Interviewer: The target is a putative endonuclease from Sphingobacterium: MYFVYVLYSSALDRYYVGYTSDLFDRLKKHNNHHRGFTGRTSDWRIVYTEIYEEKLQAMDREQEIKSWKSRKRLINLISSAGSGHSD

The starting binder is a nanobody, with each chain numbered sequentially: DVQLVESGGGLVQAGGSLRLSCAASGFTFSKYIMYWGRQAPGKGREWVSGIQQDGSRTAYAKSVKGRFTISRDNAKNTLYLQMNNLKPEDTALYYCARPPLGSTDPEYWGQGTQVTVSS

Modelled complex:
């Protein structure tokens, strides 16, 4: 089982798109990465996920989303899926 | 508090069927992908099936695809697993899980419900 995920950092006002078989481990790595220690943000949060059976399906979807090169289209995707923002 | 409570397990003969339920509380169920996992005696955990927030996409482990059906009812905060044509190899503790979301929401697991398939 694979996840396609979107992270957001409010400190950087940036999105990141990836895929993984372990969301929790991947989120920890993004927030606790030991490279770039000064000035590096640690406020990444998961704002969108999709589930896939196979790695190749997740890879293809990740590439599709990245190919949009459109912040607006990415935000629309996040909003349409009832993203994990807490009420 | 977050709670996930599984039910519907039991003893069944090979070829039989069971329907598992997972009652969720303490969070906005409709905002989360949910999945079923299982753990057989002396073995590690394996994923079984997962479902998108609105039920629009489902995923199955190869060993259960075509036999198991995942579904959810967001109005009742409940996740389901219909298991058909059960095999002895399906014997395990079945649990529902909520993947991480946001910055502080870790993965949560239920305590599980035992499924035992006799030959």

Designer: All structures and outcomes here come from comparing computed models, not from measurements.

Interviewer: Round one is P99T, in the binder's CDR3, where proline rests against target Phe3. Should it count as a predicted gain of binding?

Designer: Yes, it gains predicted binding and becomes the reference, the design that later substitutions build on. Thr99 keeps the Phe3 contact, while binder Gln53 and Arg57 gain hydrogen bonds to target Thr49 and Ile51, respectively. Removing proline's constraint may let the binder settle more closely.

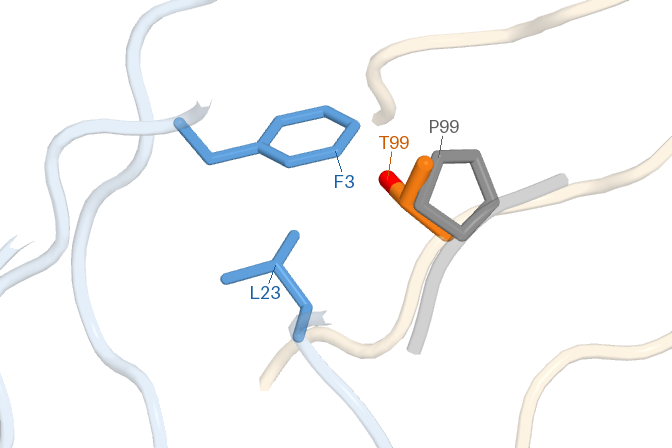
P99T is shown with the old side chain gray, the new one orange, and target Phe3 and Leu23 blue. In every panel, a dashed line is a polar contact in that particular model; some don't hold up in repeat predictions, and the text doesn't count them.

Interviewer: K31R replaces a CDR1 lysine with no stable target contact in the reference. Does predicted binding rise?

Designer: No, it stays about flat, and the reference stands. Arginine finds no lasting partner either, so exchanging these positive residues seems to matter little.

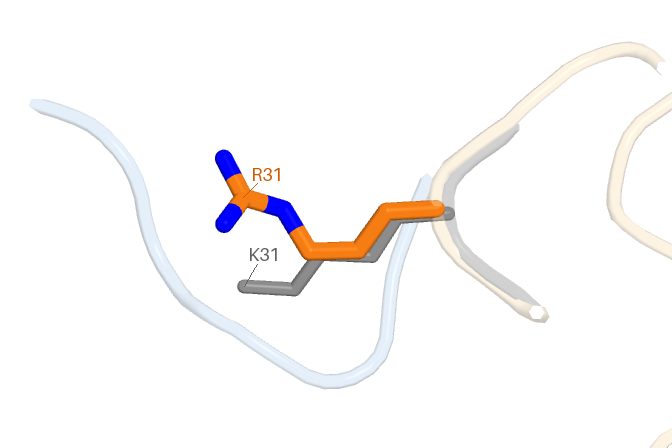
K31R is shown with no target residue near enough to draw.

Interviewer: In CDR2, Gly50 just grazes target Met1 and Ile51. Does G50M reduce predicted affinity?

Designer: Yes, sharply. The variant has no reliably modelled binding position. A long side chain probably cannot fit where glycine lets the surfaces approach.

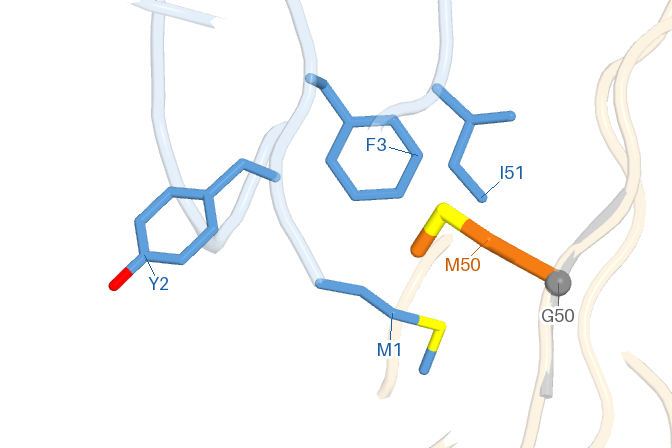
G50M is overlaid on the earlier pose beside target Met1, Tyr2, Phe3 and Ile51.

Interviewer: T99I, P100A and L101Y come together. Binder Thr99 touches target Phe3, Pro100 meets Leu23 and Phe24, and Leu101 meets Ile46 and Val47. Is this a predicted gain?

Designer: No, it loses predicted binding. Ile99 moves to target Leu23, Phe24, Ile46 and Thr49, Ala100 only brushes Ile46, and Tyr101 adds hydrogen bonds to Thr49. The binder shifts, its Ile33 leaving target Phe3 and its Gln52 and Gln53 losing bonds to the Thr49 backbone. Those losses may outweigh the new contacts, though no single substitution can be blamed.

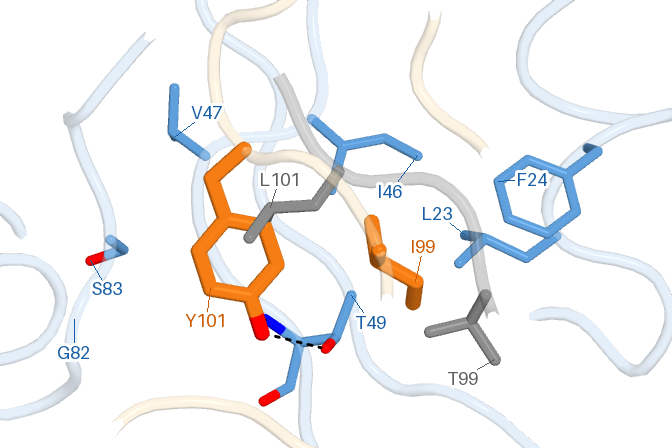
L101Y and T99I are shown with target residues including Leu23, Phe24, Ile46 and Thr49.

Interviewer: CDR3 Ser103 lightly touches target Leu27, Trp44 and Arg45. Does modelled binding rise after S103P?

Designer: No, it falls. Pro103 lies against target Asn31, the backbone bond with target Ile46 passes from binder Gly102 to Leu101, and binder Pro106 leaves target Phe24. Proline's rigid ring likely bends the loop out of register.

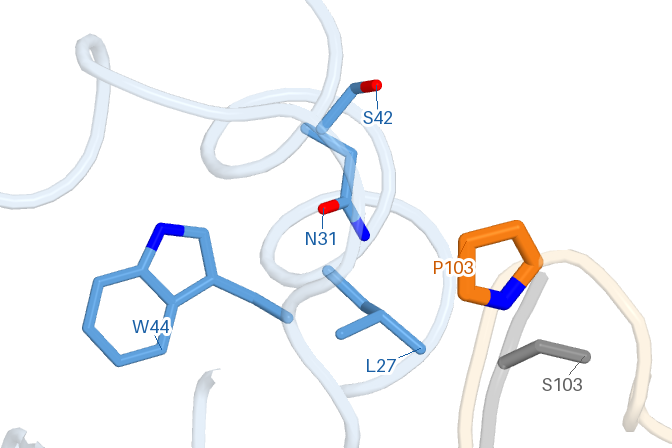
S103P is shown near target Leu27, Asn31, Ser42 and Trp44, with the old binder overlaid on the new pose.

Interviewer: Next are R57Y, T58S and P100S. In CDR2, Arg57 contacts target Ile51 and Tyr52, bonding to the Ile51 backbone, and Thr58 skims Glu53. Binder Pro100 covers target Leu23 and Phe24. Does the set reduce expected affinity?

Designer: Yes, greatly. No dependable arrangement of the complex emerges, so contacts cannot explain the loss. Disturbing two binding loops at once may be too much.

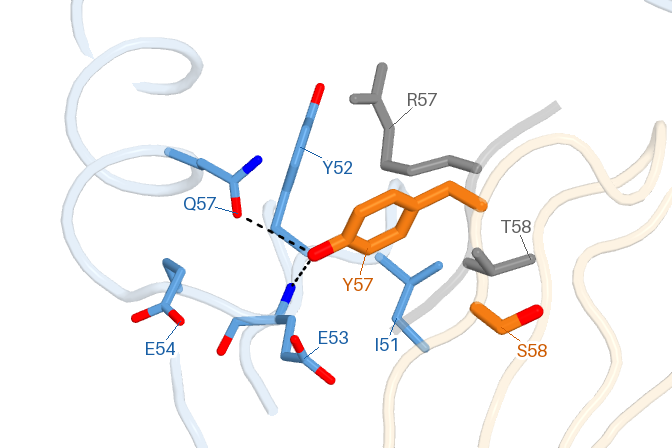
R57Y and T58S are shown with target Ile51, Tyr52, Glu53, Glu54 and Gln57.

Interviewer: CDR2 Gln53 hydrogen-bonds to the backbone and side chain of target Thr49. Should Q53H be considered a predicted gain?

Designer: No, it is about neutral in the models and is not kept. His53 instead rests on target Ala81 and bonds to its backbone, apparently an even trade.

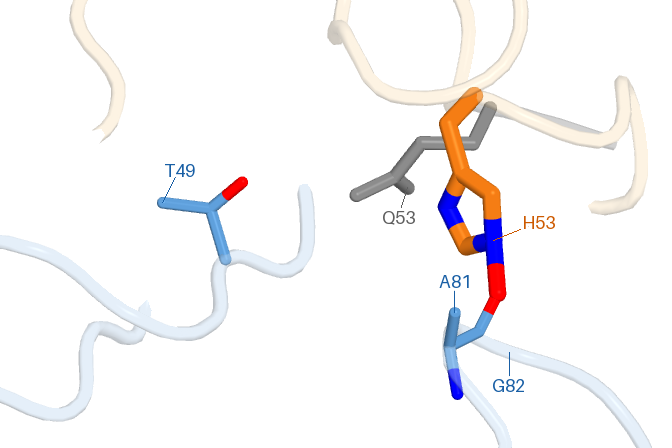
Q53H is shown with target Thr49, Ala81 and Gly82.

Interviewer: Now K31R and Q53H join P106V. Binder Lys31 has no regular partner, Gln53 bonds to target Thr49, and CDR3 Pro106 sits against target Phe24. Does predicted binding rise?

Designer: Yes, it rises, and all three enter the reference. Arg31 brushes target Ser83 and Asp87, His53 meets Ala81, and Val106 stays on Phe24. Valine may preserve hydrophobic contact while freeing the backbone. The other two are neutral individually, but P106V is not isolated, so the credit belongs to the combination.

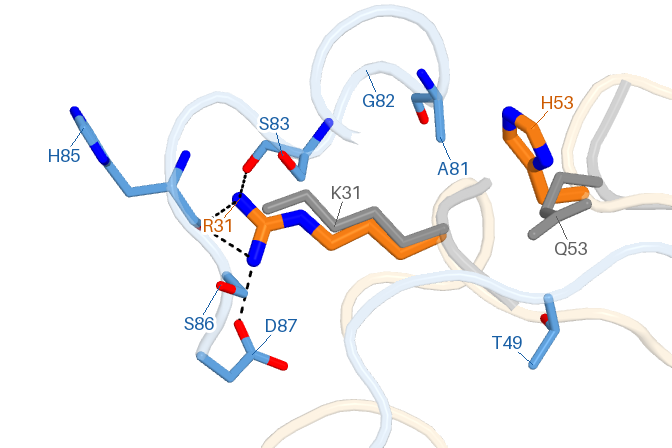
K31R and Q53H are shown with target residues including Thr49, Ala81, Ser83 and Asp87.

Interviewer: Take R57M, L101T and S103N. Binder Arg57 lies against target Ile51 and Tyr52, Leu101 against Ile46 and Val47, and Ser103 has no consistent contact. Do they reduce predicted affinity?

Designer: Yes, by a wide margin. Met57 contacts target Glu50 and Tyr52, Thr101 bonds to the Ile46 backbone, and Asn103 grazes Leu27, Trp44 and Arg45. Losing leucine's hydrophobic packing or arginine's charge could matter, but this round cannot separate the effects.

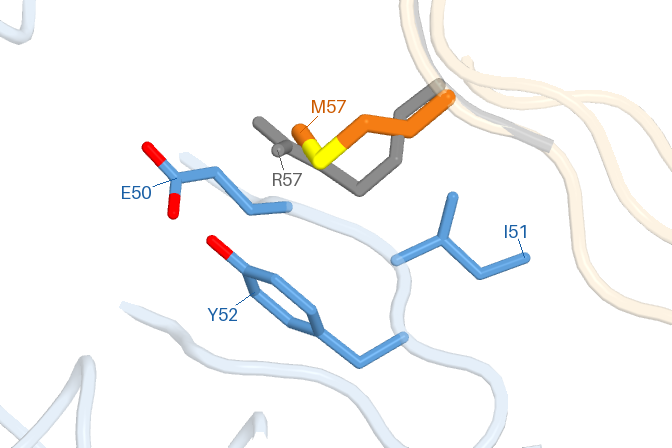
R57M is shown with target Glu50, Ile51 and Tyr52.

Interviewer: CDR2 Gln52 bonds to the backbone of target Thr49 and Ile51 and lies along Glu50 and Ile51. Is Q52F a gain of binding in the models?

Designer: No, it is a large predicted loss, with no trustworthy placement of the binder. Phenylalanine cannot make those hydrogen bonds, and its ring probably crowds the target strand.

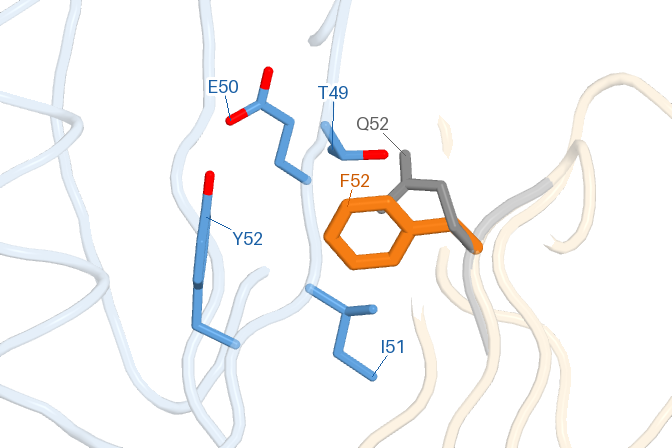
Q52F is overlaid on the earlier pose beside target Thr49, Glu50, Ile51 and Tyr52.

Interviewer: Binder Thr99 still touches target Phe3. Does computed binding rise with T99F?

Designer: No, it falls steeply. Phe99 reaches target Phe3 and Leu23, but binder Ile33, Pro100 and Val106 lose their respective contacts with Phe3, Leu23 and Phe24. The bulky ring seems to displace its neighbours from this hydrophobic patch.

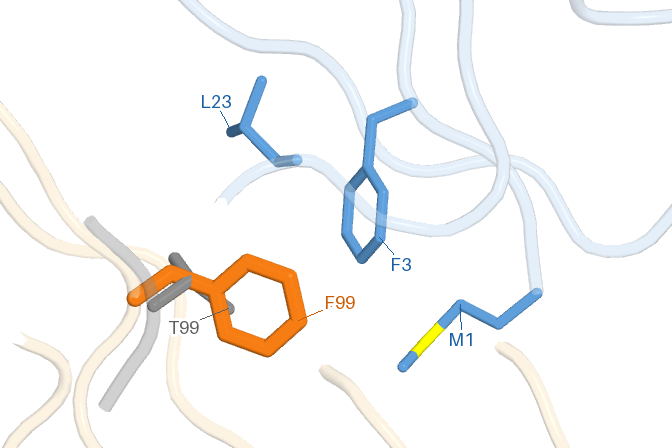
T99F is shown with target Met1, Phe3 and Leu23.

Interviewer: CDR3 Gly102 shares a backbone hydrogen bond with target Ile46. Does G102A reduce predicted affinity?

Designer: Yes, severely. Ala102 only skims target Leu27, and the Ile46 bond moves to binder Leu101, which leaves target Val47. Binder Val106 also loses target Phe24. This resembles S103P and suggests that the loop needs glycine's small size or backbone freedom here.

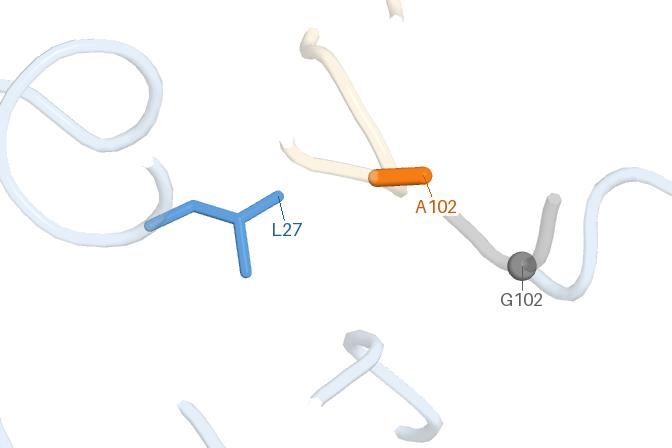
G102A is shown near target Leu27, with the old binder overlaid on the new pose.

Interviewer: V106M changes the binder valine resting on target Phe24. Should it count as a predicted gain?

Designer: No, modelled binding is about neutral, so valine stays. Methionine makes only glancing contact with Phe24, suggesting that tight packing at this position is not essential.

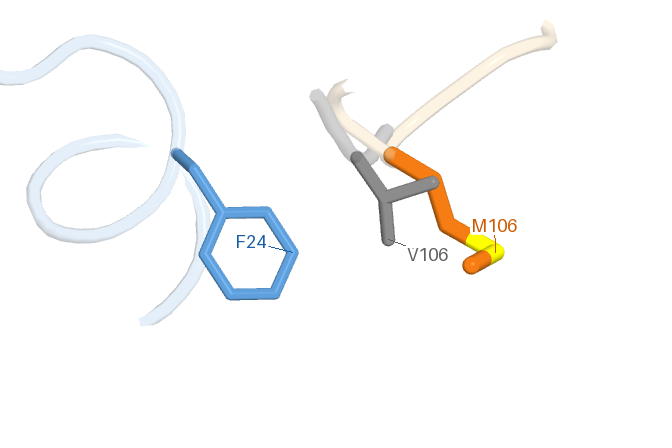
V106M is shown with target Phe24.

Interviewer: CDR3 Thr104 has no persistent contact with the target. Does predicted binding rise after T104N?

Designer: Yes, it rises, and this becomes the reference. Asn104 has no persistent partner either, so the contacts do not explain the gain. An effect on the loop's preferred shape is possible.

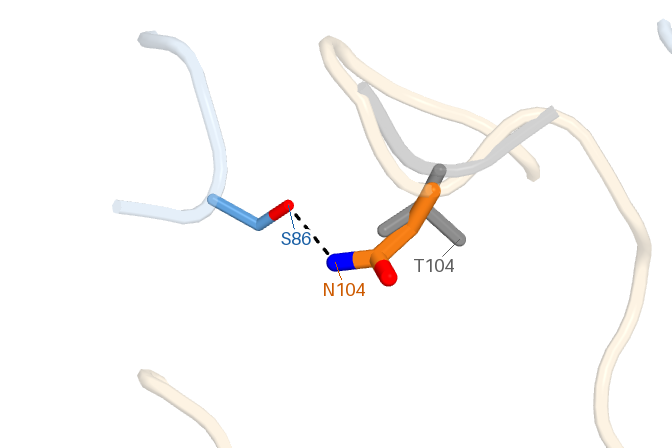
T104N is shown with target Ser86.

Interviewer: Binder Val106 remains against target Phe24. Does V106W reduce expected affinity?

Designer: No, it leaves it about as is, and the reference is unchanged. Tryptophan also lies against Phe24. The position seems to have room for larger hydrophobic groups without rewarding them.

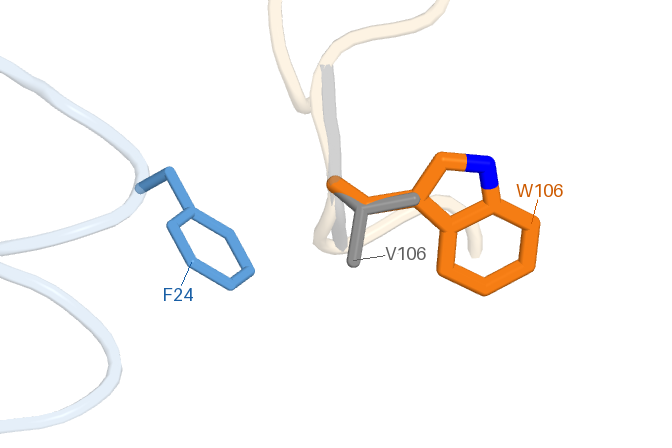
V106W is shown with target Phe24.

Interviewer: R57Y now comes alone, with binder Arg57 resting on target Tyr52. Is it a predicted gain?

Designer: No, predicted binding drops heavily. Tyr57 contacts target Ile51 and Tyr52 and hydrogen-bonds to target Gln57 and the Glu53 backbone, while binder Ala59 loses Ile51. These contacts do not readily explain so large a drop. Arginine's flexibility, or its positive charge near target Glu50 and Glu53, may suit this strand better.

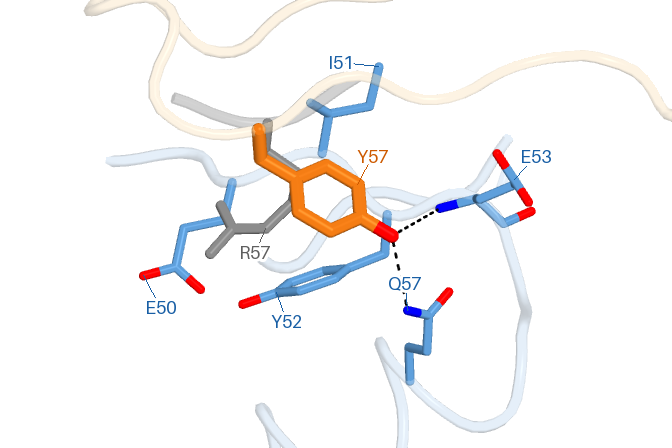
R57Y is shown with target Glu50, Ile51, Tyr52, Glu53 and Gln57.

Interviewer: Binder Leu101 nestles against target Ile46, Val47 and Gly84. Does modelled binding rise after L101F?

Designer: No, it falls. Phe101 keeps Ile46 and Val47 but exchanges Gly84 for target Tyr48 and His85. A flat ring may fit this surface less well than branched leucine.

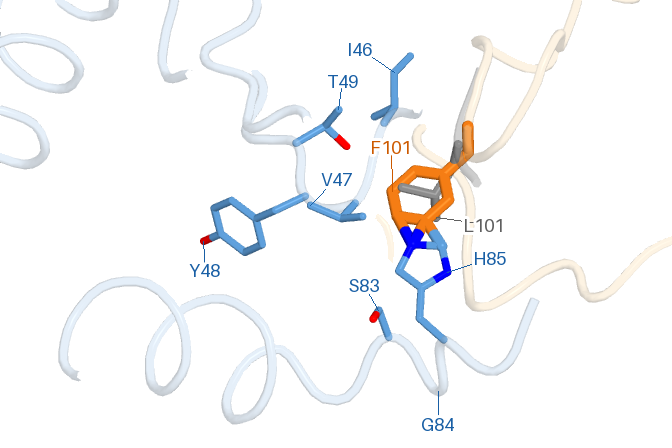
L101F is shown with target residues including Ile46, Val47, Tyr48, Gly84 and His85.

Interviewer: Which design comes out best overall?

Designer: The one carrying K31R, Q53H, P99T, T104N and P106V. Its predicted binding is far better than the starting design's, and its interface is modelled with confidence. Its sequence is: DVQLVESGGGLVQAGGSLRLSCAASGFTFSRYIMYWGRQAPGKGREWVSGIQHDGSRTAYAKSVKGRFTISRDNAKNTLYLQMNNLKPEDTALYYCARTPLGSNDVEYWGQGTQVTVSS

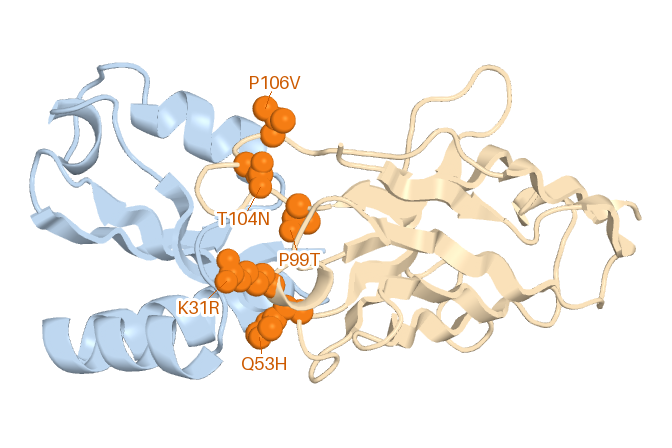
The final complex shows the target in pale blue, the binder in pale orange, and side chains that differ from the start as orange spheres.

Interviewer: What does this target want from a binder?

Designer: The predictions favor hydrogen bonds to the backbone of the target strand running from Arg45 to Tyr52, with fitted hydrophobic contacts alongside. Binder Gln52 bonds to target Thr49 and Ile51, Gly102 pairs with Ile46, and Leu101 covers Ile46 and Val47. At the strand's end, the models favor binder Arg57 against target Tyr52, while framework Lys65 forms a salt bridge with target Glu53.

On the neighbouring hydrophobic surface, binder Ile33 and a compact Thr99 meet target Phe3, Pro100 meets Leu23 and Phe24, and Tyr35 and Trp47 meet Met1. Binder position 106, beside Phe24, accepts valine, methionine or tryptophan, and asparagine is favored over threonine at 104 for reasons that remain unclear.

The predictions argue against enlarging binder Gly50 or Gly102, placing proline at 103, or putting aromatic rings at 52, 57, 99 or 101. Extra contacts from a bigger side chain seem to be worth less here than keeping the existing backbone bonds and packing in place.